Antibody Fv variants against a Nocardia cold-shock protein

The target is a cold-shock protein from Nocardia: MPATAGEWRHGTVAWFNTEKGFGYLEPDDRTSPVFVDFRAIDTRGYKTLRPGQAVVFTTTITDRGPEAATVRPYPRPGTSGR

The starting Fv, with its heavy (HC) and light (LC) chains each numbered sequentially: VH: QVQLQESGPGLVKPSETLSLTCTVSGFSDNYYSDHWVRQAPGKGLEWLGVILNGGVTRYNTPFTSRLTISVDTSKNQFSLKLSSVTAADTAVYYCARGDVVTIYHWGQGTLVTVSS VL: EIVLTQSPDFQSVTPKEKVTITCRASQSVSTLLHWYQQKPDQSPKLLIKHASTLESGIPSRFSGSGSGTDFTLTINSLEAEDAATYYCQQSDRYPWTFGQGTKLEIK

The two are predicted to dock like this:
């Protein structure tokens, strides 16, 4: 993955509204949530996230503060639940 | 423009529940965070907690057992309930709205006095 | 919890002079530190966001600088209407916290 927006960070999805296409990520380092728009989701097919889903992401600075630039689902061992 | 207005009783008895409502008018685009902040007379600002667009809440540590923030999207309102109040809870209470990390808009504030 | 310590607590200042207020965080808050102005009997008003970005409608005599733990609010050529209490606030992590405030008076 190109690191165009900054360092990759680990986190989990706090919530995501699939109809409106936005949500928030909770970084693992306990900093404040990071806004995510569906366009930042780096997956094939339908761009959505689920609450509790593990992710890696980069941030960018916008007029509203930090937002996710790229978000990738990050399958964790033992979360083979579907 | 976004405008916020606090409403609720100005006098609450000790041990009872302080209950306030913030009515939001004006357009908010994609996302927002709704906060409660208070200020005891002659003192500084104290962040109480937030409810994010989507319902996730976070509370300041001393209040985690007594504070509930909730939203009624059909009325464009969010609310604060603080249980088991004492005189130390006497303060001006502000509702506020921001984005993920910045508070932009504040209500005018409402004084709540906790007294017998 | 991140403690924000402002300096000074109080300052009496002659109009047109430069005022500097500092805010020190107990641990790094990156650039997620903001400045608010509160006049007597009024709500706080956002002045500076993200350490150094001036909010729309705020006079250019206000500026902010810093990152990490040490931050400064500067008022260049103070005006009478700038008499107020100033607060720094961090939003790097929960709980969000405010500094204790700096009261400016005009003399």
């Amino acid at each position: 993955m190109p690191a165009t927006a900054g360092e990759w960070r680990h986190g989990t999805v706090a919530w995501f509204n699939t109809e409106k296409g936005f949500g928030y990520l909770e970084p693992d380092d306990r900093t404040s949530p990071v806004f995510v728009d569906f366009r930042a989701i780096d997956t094939r097919g339908y761009k959505t996230l689920r609450p509790g889903q593990a992710v890696v992401f980069t941030t960018t600075i916008t007029d509203r503060g930090p937002e996710a630039a790229t978000v990738r689902p990050y399958p964790r061992p033992g979360t083979s639940g579907r | 423009q976004v405008q916020l207005q606090e409403s609720g009783p100005g006098l609450v008895k000790p041990s009872e529940t302080l209950s306030l409502t913030c009515t939001v008018s004006g357009f908010s685009d994609n996302y927002y965070s709704d906060h409660w902040v208070r200020q005891a007379p002659g003192k500084g600002l104290e962040w109480l907690g937030v409810i994010l667009n989507g319902g996730v809440t976070r509370y300041n540590t001393p209040f985690t057992s007594r504070l509930t923030i909730s939203v009624d999207t059909s009325k464009n309102q969010f609310s604060l309930k603080l249980s088991s109040v004492t005189a130390a809870d006497t303060a001006v209470y502000y509702c506020a709205r921001g984005d993920v990390v910045t508070i932009y808009h504040w209500g005018q504030g409402t004084l709540v006095t906790v007294s017998s | 919890e991140i403690v924000l310590t402002q300096s000074p607590d109080f300052q009496s200042v002659t109009p047109k002079e430069k005022v500097t207020i500092t805010c020190r965080a107990s641990q790094s808050v990156s650039t997620l530190l903001h400045w608010y102005q509160q006049k007597p009997d009024q709500s706080p008003k956002l002045l500076i966001k993200h350490a150094s970005t001036l909010e729309s409608g705020i006079p250019s005599r206000f500026s902010g600088s810093g990152s990490g733990t040490d931050f400064t609010l500067t008022i260049n050529s103070l005006e009478a209407e700038d008499a107020a209490t100033y607060y720094c606030q961090q939003s790097d992590r929960y709980p969000w916290t405010f500094g204790q405030g700096t009261k400016l008076e005009i003399k």

All structures and binding outcomes here are computed, and would need experiments to confirm them.

1. Q: HC Val101 rests against target Pro66, and LC Arg93 against target Thr31. Does HC Val101Ile + LC Arg93Ser retain, exceed, or fall short of the predicted binding of the starting design? A: It falls short, so the start remains the running best. The modelled complex is too uncertain to show new contacts or which substitution is responsible.

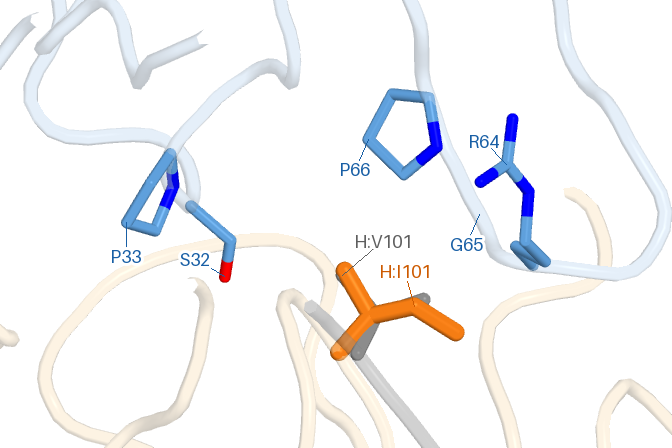
HC Val101Ile, with the old side chain in gray, the new one in orange, and target residues including Arg64, Gly65 and Pro66 in blue. Dashes in these pictures mark polar contacts in a single prediction; the description keeps to bonds found in a majority of the models.

2. Q: LC Tyr94, in CDR-L3, lies against target Pro33. Is LC Tyr94Asn predicted to improve on the running best? A: No, it is a step backward. No reliable binding geometry emerges, but a small polar amide may be a poor replacement for an aromatic ring against proline.

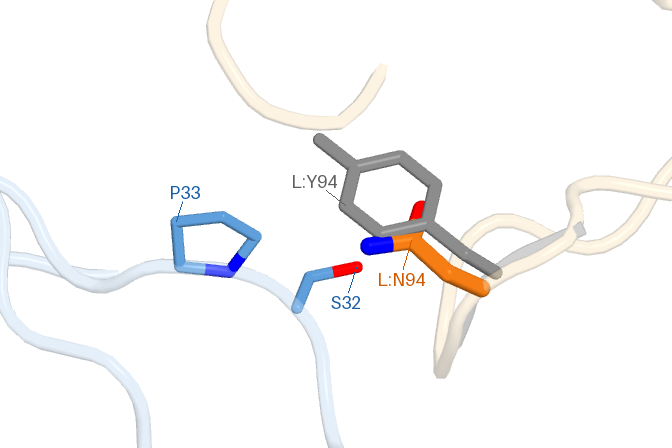
LC Tyr94Asn beside target Ser32 and Pro33.

3. Q: HC Val100, in CDR-H3, touches target Tyr24. Evaluate HC Val100Asp: better binder, worse binder, or equivalent? A: A worse binder, by prediction. The aspartate cannot be placed with confidence, though burying a charge beside an aromatic ring would plausibly cost favorable interactions with water.

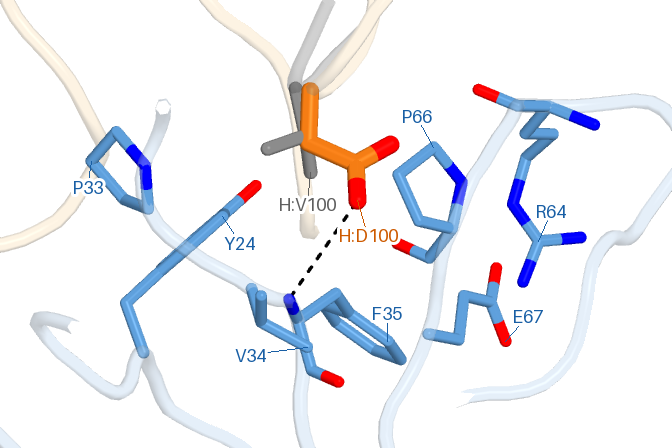
HC Val100Asp among target residues including Tyr24, Pro33 and Phe35.

4. Q: HC Asn30, in CDR-H1, only grazes target Phe22, while HC Val100 touches target Tyr24. Does HC Asn30Asp + HC Val100Leu retain, exceed, or fall short of the predicted binding of the running best? A: It exceeds it, and both substitutions are carried forward. HC Asp30 lies against target Trp15 and Phe22, hydrogen-bonds to Asn17 and forms a salt bridge with Lys20. HC Leu100 reaches target Pro33 and Phe35 as well as Tyr24. Charge pairing and broader hydrophobic coverage could each help, but this design cannot separate them.

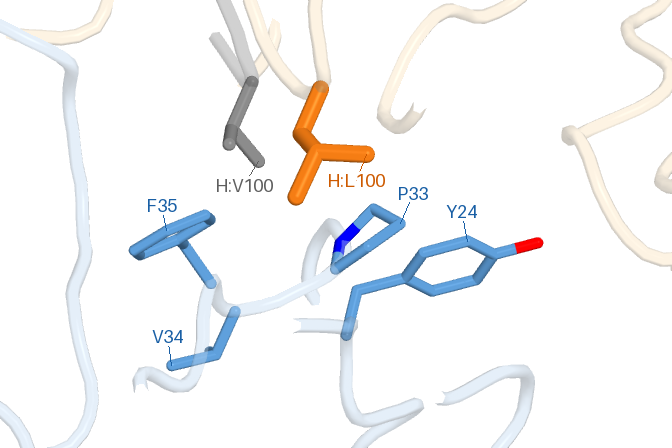
HC Val100Leu with target Tyr24, Pro33, Val34 and Phe35.

5. Q: LC Asp92, in CDR-L3, shares a backbone-to-backbone hydrogen bond with target Ser32. Is LC Asp92Tyr predicted to be an improvement on the running best? A: No, it is roughly equal, and aspartate stays. The tyrosine keeps that bond, adds another from its backbone to target Ser32, and touches Thr31. The added contacts bring no clear gain, perhaps because this position works mainly through its backbone.

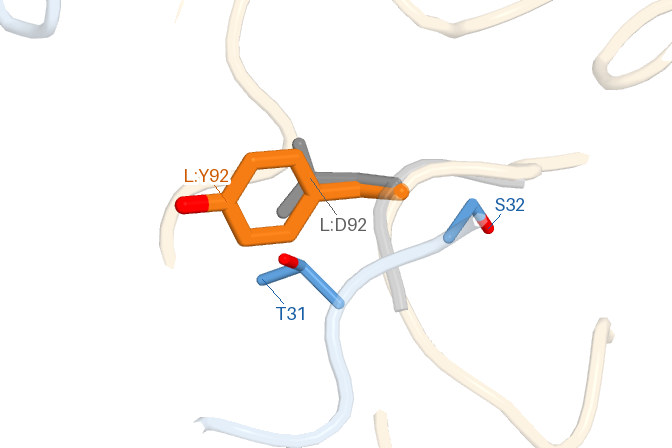
LC Asp92Tyr next to target Thr31 and Ser32.

6. Q: HC Leu52, in CDR-H2, sits against target Tyr24 and Pro33. Evaluate HC Leu52Ile: better binder, worse binder, or equivalent? A: A worse binder in the model. Isoleucine keeps target Pro33 but loses Tyr24, while HC Tyr31 trades contact with target Phe35 for Tyr24. Branching closer to the backbone probably keeps isoleucine from spanning the surface that leucine covers.

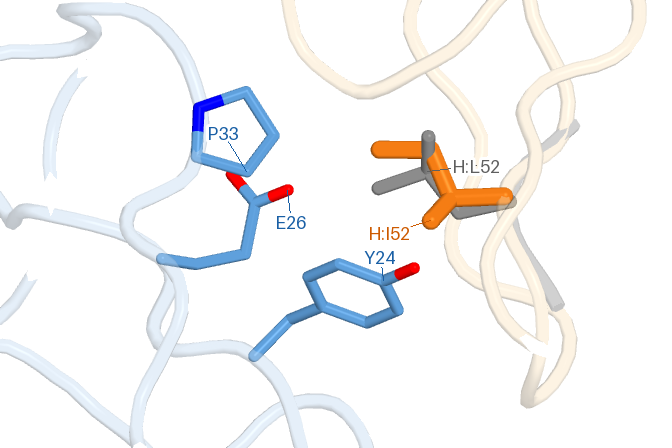
HC Leu52Ile with target Tyr24, Glu26 and Pro33.

7. Q: HC Leu52 contacts target Tyr24 and Pro33, and LC His50, in CDR-L2, skims target Asp63, Arg64 and Gly65. Does HC Leu52Trp + LC His50Phe retain, exceed, or fall short of the predicted binding of the running best? A: It retains it, and neither substitution is kept. Tryptophan has the same partners as leucine, and phenylalanine settles more fully against the target's Asp63 to Gly65 loop. Both rings seem tolerated, although a gain at one site could mask a loss at the other.

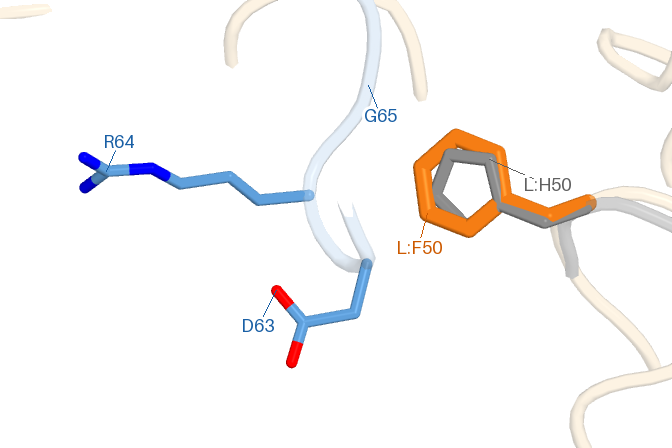
LC His50Phe beside target Asp63, Arg64 and Gly65.

8. Q: HC Leu52 still lies against target Tyr24 and Pro33. Is HC Leu52Tyr predicted to improve on the running best? A: Yes, and it becomes the new running best. Tyrosine keeps both partners; elsewhere, HC Tyr31 gains a hydrogen bond to target Arg64 and LC Tyr94 loses contact with target Pro33. A flat ring of moderate size may fit the target's tyrosine and proline better than a branched aliphatic group does.

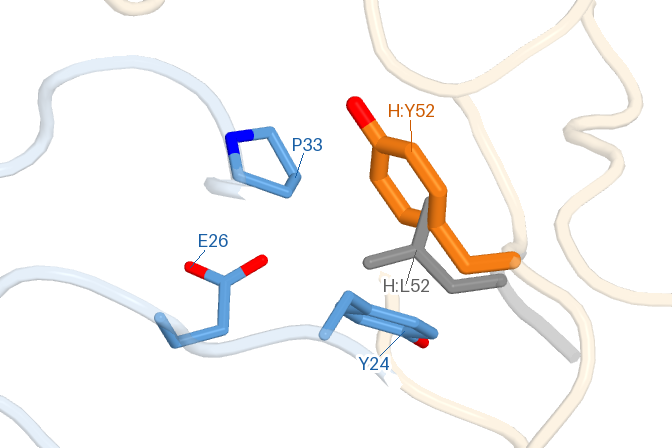
HC Leu52Tyr with target Tyr24, Glu26 and Pro33.

9. Q: LC Leu32, in CDR-L1, touches target Pro66, and LC Arg93 touches target Thr31. Evaluate LC Leu32Phe + LC Arg93Ser: better binder, worse binder, or equivalent? A: A far worse predicted binder, with no dependable structure to inspect. Phenylalanine may crowd the proline, or serine may be too short to reach the threonine. LC Arg93Ser also appears in design 1, but neither design isolates it.

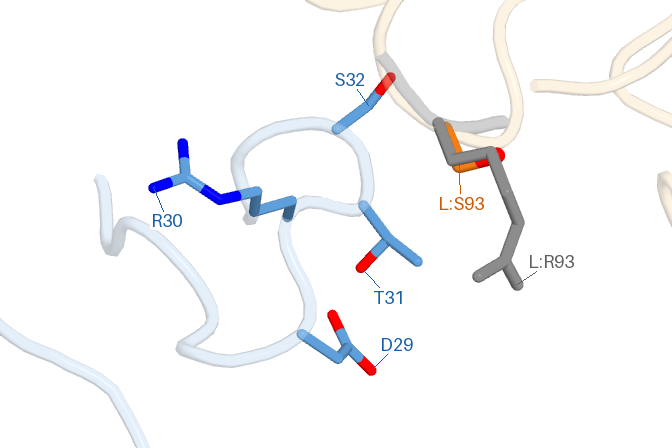
LC Arg93Ser near target Asp29, Arg30, Thr31 and Ser32.

10. Q: HC Tyr31, in CDR-H1, contacts target Phe22 and Phe35 and hydrogen-bonds to Arg64. Does HC Tyr31Ile retain, exceed, or fall short of the predicted binding of the running best? A: It exceeds it and is carried forward. Isoleucine gives up the hydrogen bond but nestles among target Trp15, Phe22, Gly23, Tyr24 and Phe35. A compact hydrophobic group apparently fits this aromatic sheet well enough to offset both that loss and the loss of HC Asp30's bond to target Asn17.

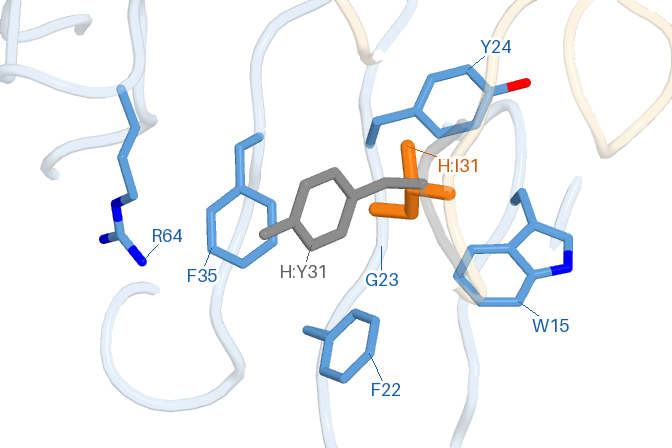
HC Tyr31Ile with target Trp15, Phe22, Gly23, Tyr24, Phe35 and Arg64.

11. Q: HC Asn53, in CDR-H2, hydrogen-bonds through its backbone to target Tyr24. Is HC Asn53Val predicted to be an improvement on the running best? A: No, it is about equal, so asparagine remains. Valine preserves the bond and touches target Trp15, while HC Ile31 loses contact with target Tyr24. These packing changes may cancel out.

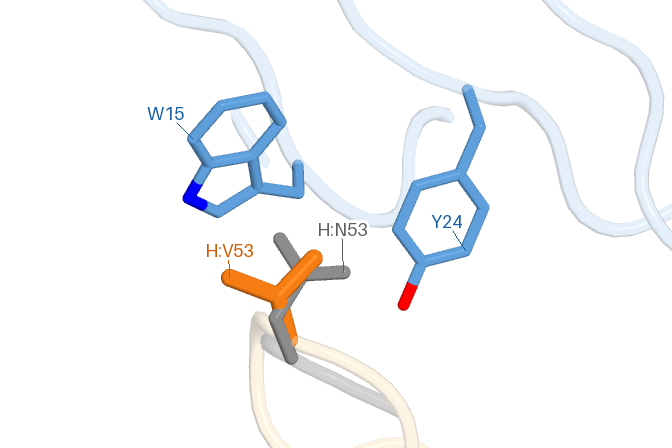
HC Asn53Val beside target Trp15 and Tyr24.

12. Q: HC Asp30 touches target Trp15 and Phe22 and forms a salt bridge with Lys20, while the backbone of LC Ser91 hydrogen-bonds to target Ser32. Evaluate HC Asp30Ala + LC Ser91Ile: better binder, worse binder, or equivalent? A: Equivalent by prediction, and the running best stands. Alanine merely brushes target Phe22, and isoleucine keeps the backbone bond. The salt bridge therefore looks dispensable, though new contacts elsewhere, such as LC Leu32 with target Ile61, may compensate.

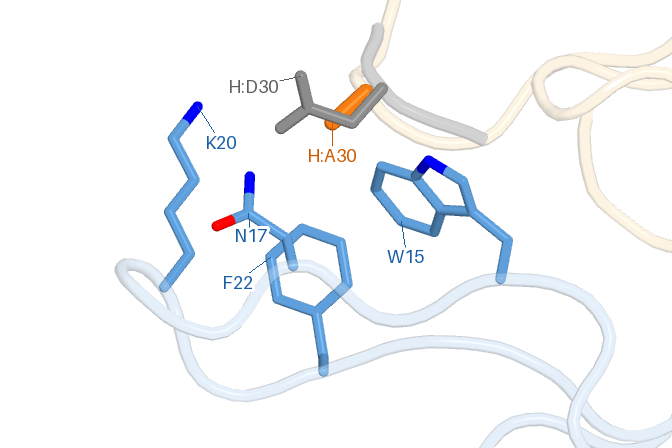
HC Asp30Ala with target Trp15, Asn17, Lys20 and Phe22.

13. Q: HC Val101 and LC Leu32 both rest against target Pro66. Does HC Val101Ala + LC Leu32Lys retain, exceed, or fall short of the predicted binding of the running best? A: It falls far short. Alanine makes a backbone hydrogen bond with target Arg64, lysine finds no stable partner, and HC Leu100 loses target Pro33. Other new contacts with target Arg64, including a salt bridge from HC Asp29, do not rescue the design. Lost hydrophobic cover on the prolines is a likely cause.

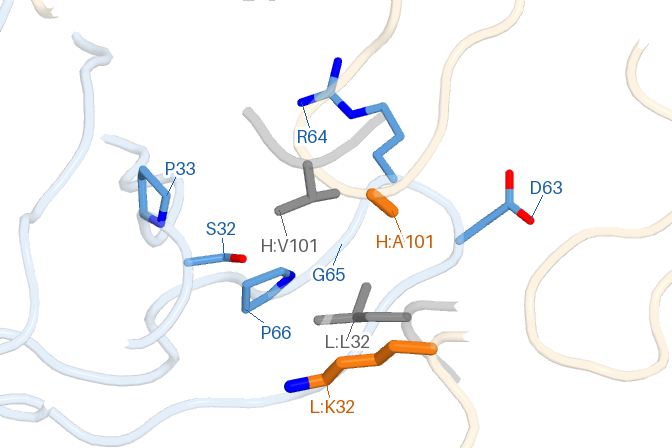
HC Val101Ala + LC Leu32Lys among target residues including Pro33, Arg64 and Pro66.

14. Q: HC Ile31 contacts target Trp15, Phe22, Gly23, Tyr24 and Phe35. Is HC Ile31Trp predicted to improve on the running best? A: No, it is a large step backward. Tryptophan reaches only target Phe22 and Phe35. Like the earlier tyrosine, it is probably too bulky to settle where isoleucine fits.

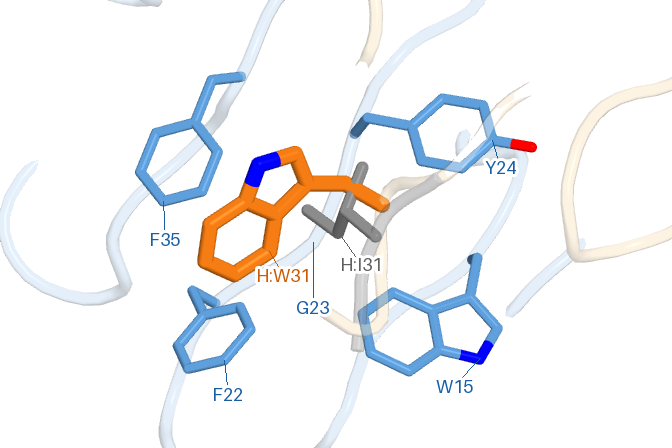
HC Ile31Trp with target Trp15, Phe22, Gly23, Tyr24 and Phe35.

15. Q: In CDR-L3, LC Arg93 touches target Thr31 and LC Trp96 hydrogen-bonds to target Ser32. Evaluate LC Arg93Gln + LC Trp96Gln: better binder, worse binder, or equivalent? A: Equivalent in the model, and neither is adopted. LC Gln93 only grazes target Arg30 and Thr31, and LC Gln96 makes no lasting contact. LC His50 gains contacts with target Asp63 and Arg64, which may balance the losses around target Ser32.

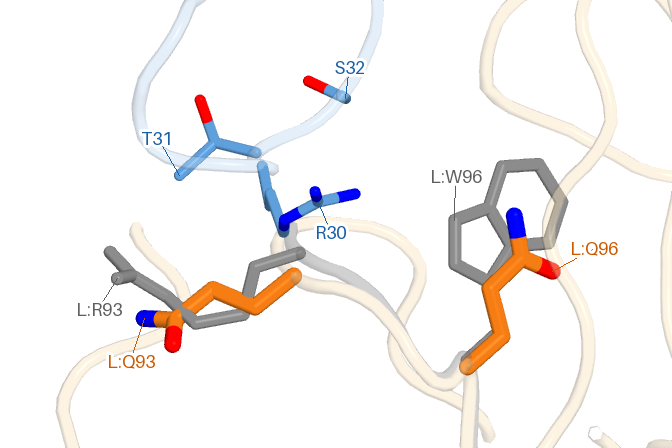
LC Arg93Gln + LC Trp96Gln near target Arg30, Thr31 and Ser32.

The overall best is design 10, which carries HC Asn30Asp + HC Tyr31Ile + HC Leu52Tyr + HC Val100Leu. It is predicted to bind far better than the start, and its interface is modelled with confidence.

Its sequence is: VH: QVQLQESGPGLVKPSETLSLTCTVSGFSDDIYSDHWVRQAPGKGLEWLGVIYNGGVTRYNTPFTSRLTISVDTSKNQFSLKLSSVTAADTAVYYCARGDLVTIYHWGQGTLVTVSS VL: EIVLTQSPDFQSVTPKEKVTITCRASQSVSTLLHWYQQKPDQSPKLLIKHASTLESGIPSRFSGSGSGTDFTLTINSLEAEDAATYYCQQSDRYPWTFGQGTKLEIK

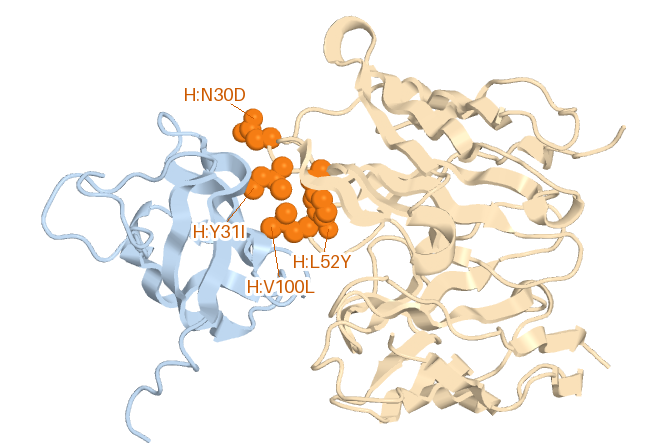
The whole final complex, with the target in pale blue, the binder in pale orange, and side chains that differ from the start as orange spheres.

The predictions favor well-fitted hydrophobic cover of the target's aromatic face and neighboring Pro33. That means compact isoleucine at HC 31, tyrosine at HC 52 against target Tyr24 and Pro33, and probably leucine at HC 100. The leucine's benefit is seen only together with HC Asp30, whose salt bridge to target Lys20 appears optional.

They also favor keeping the aliphatic HC Val101 and LC Leu32 against target Pro66, although the evidence comes from paired substitutions. Along the target's Arg30 to Ser32 loop, tyrosine is preferred to asparagine at LC 94, while LC 91 and LC 92 bond through their backbones and tolerate other side chains, as does HC 53 at target Tyr24.

The predictions argue against large rings at HC 31, isoleucine at HC 52, aspartate at HC 100, and trading hydrophobic contact with target Pro66 for polar bonds nearby.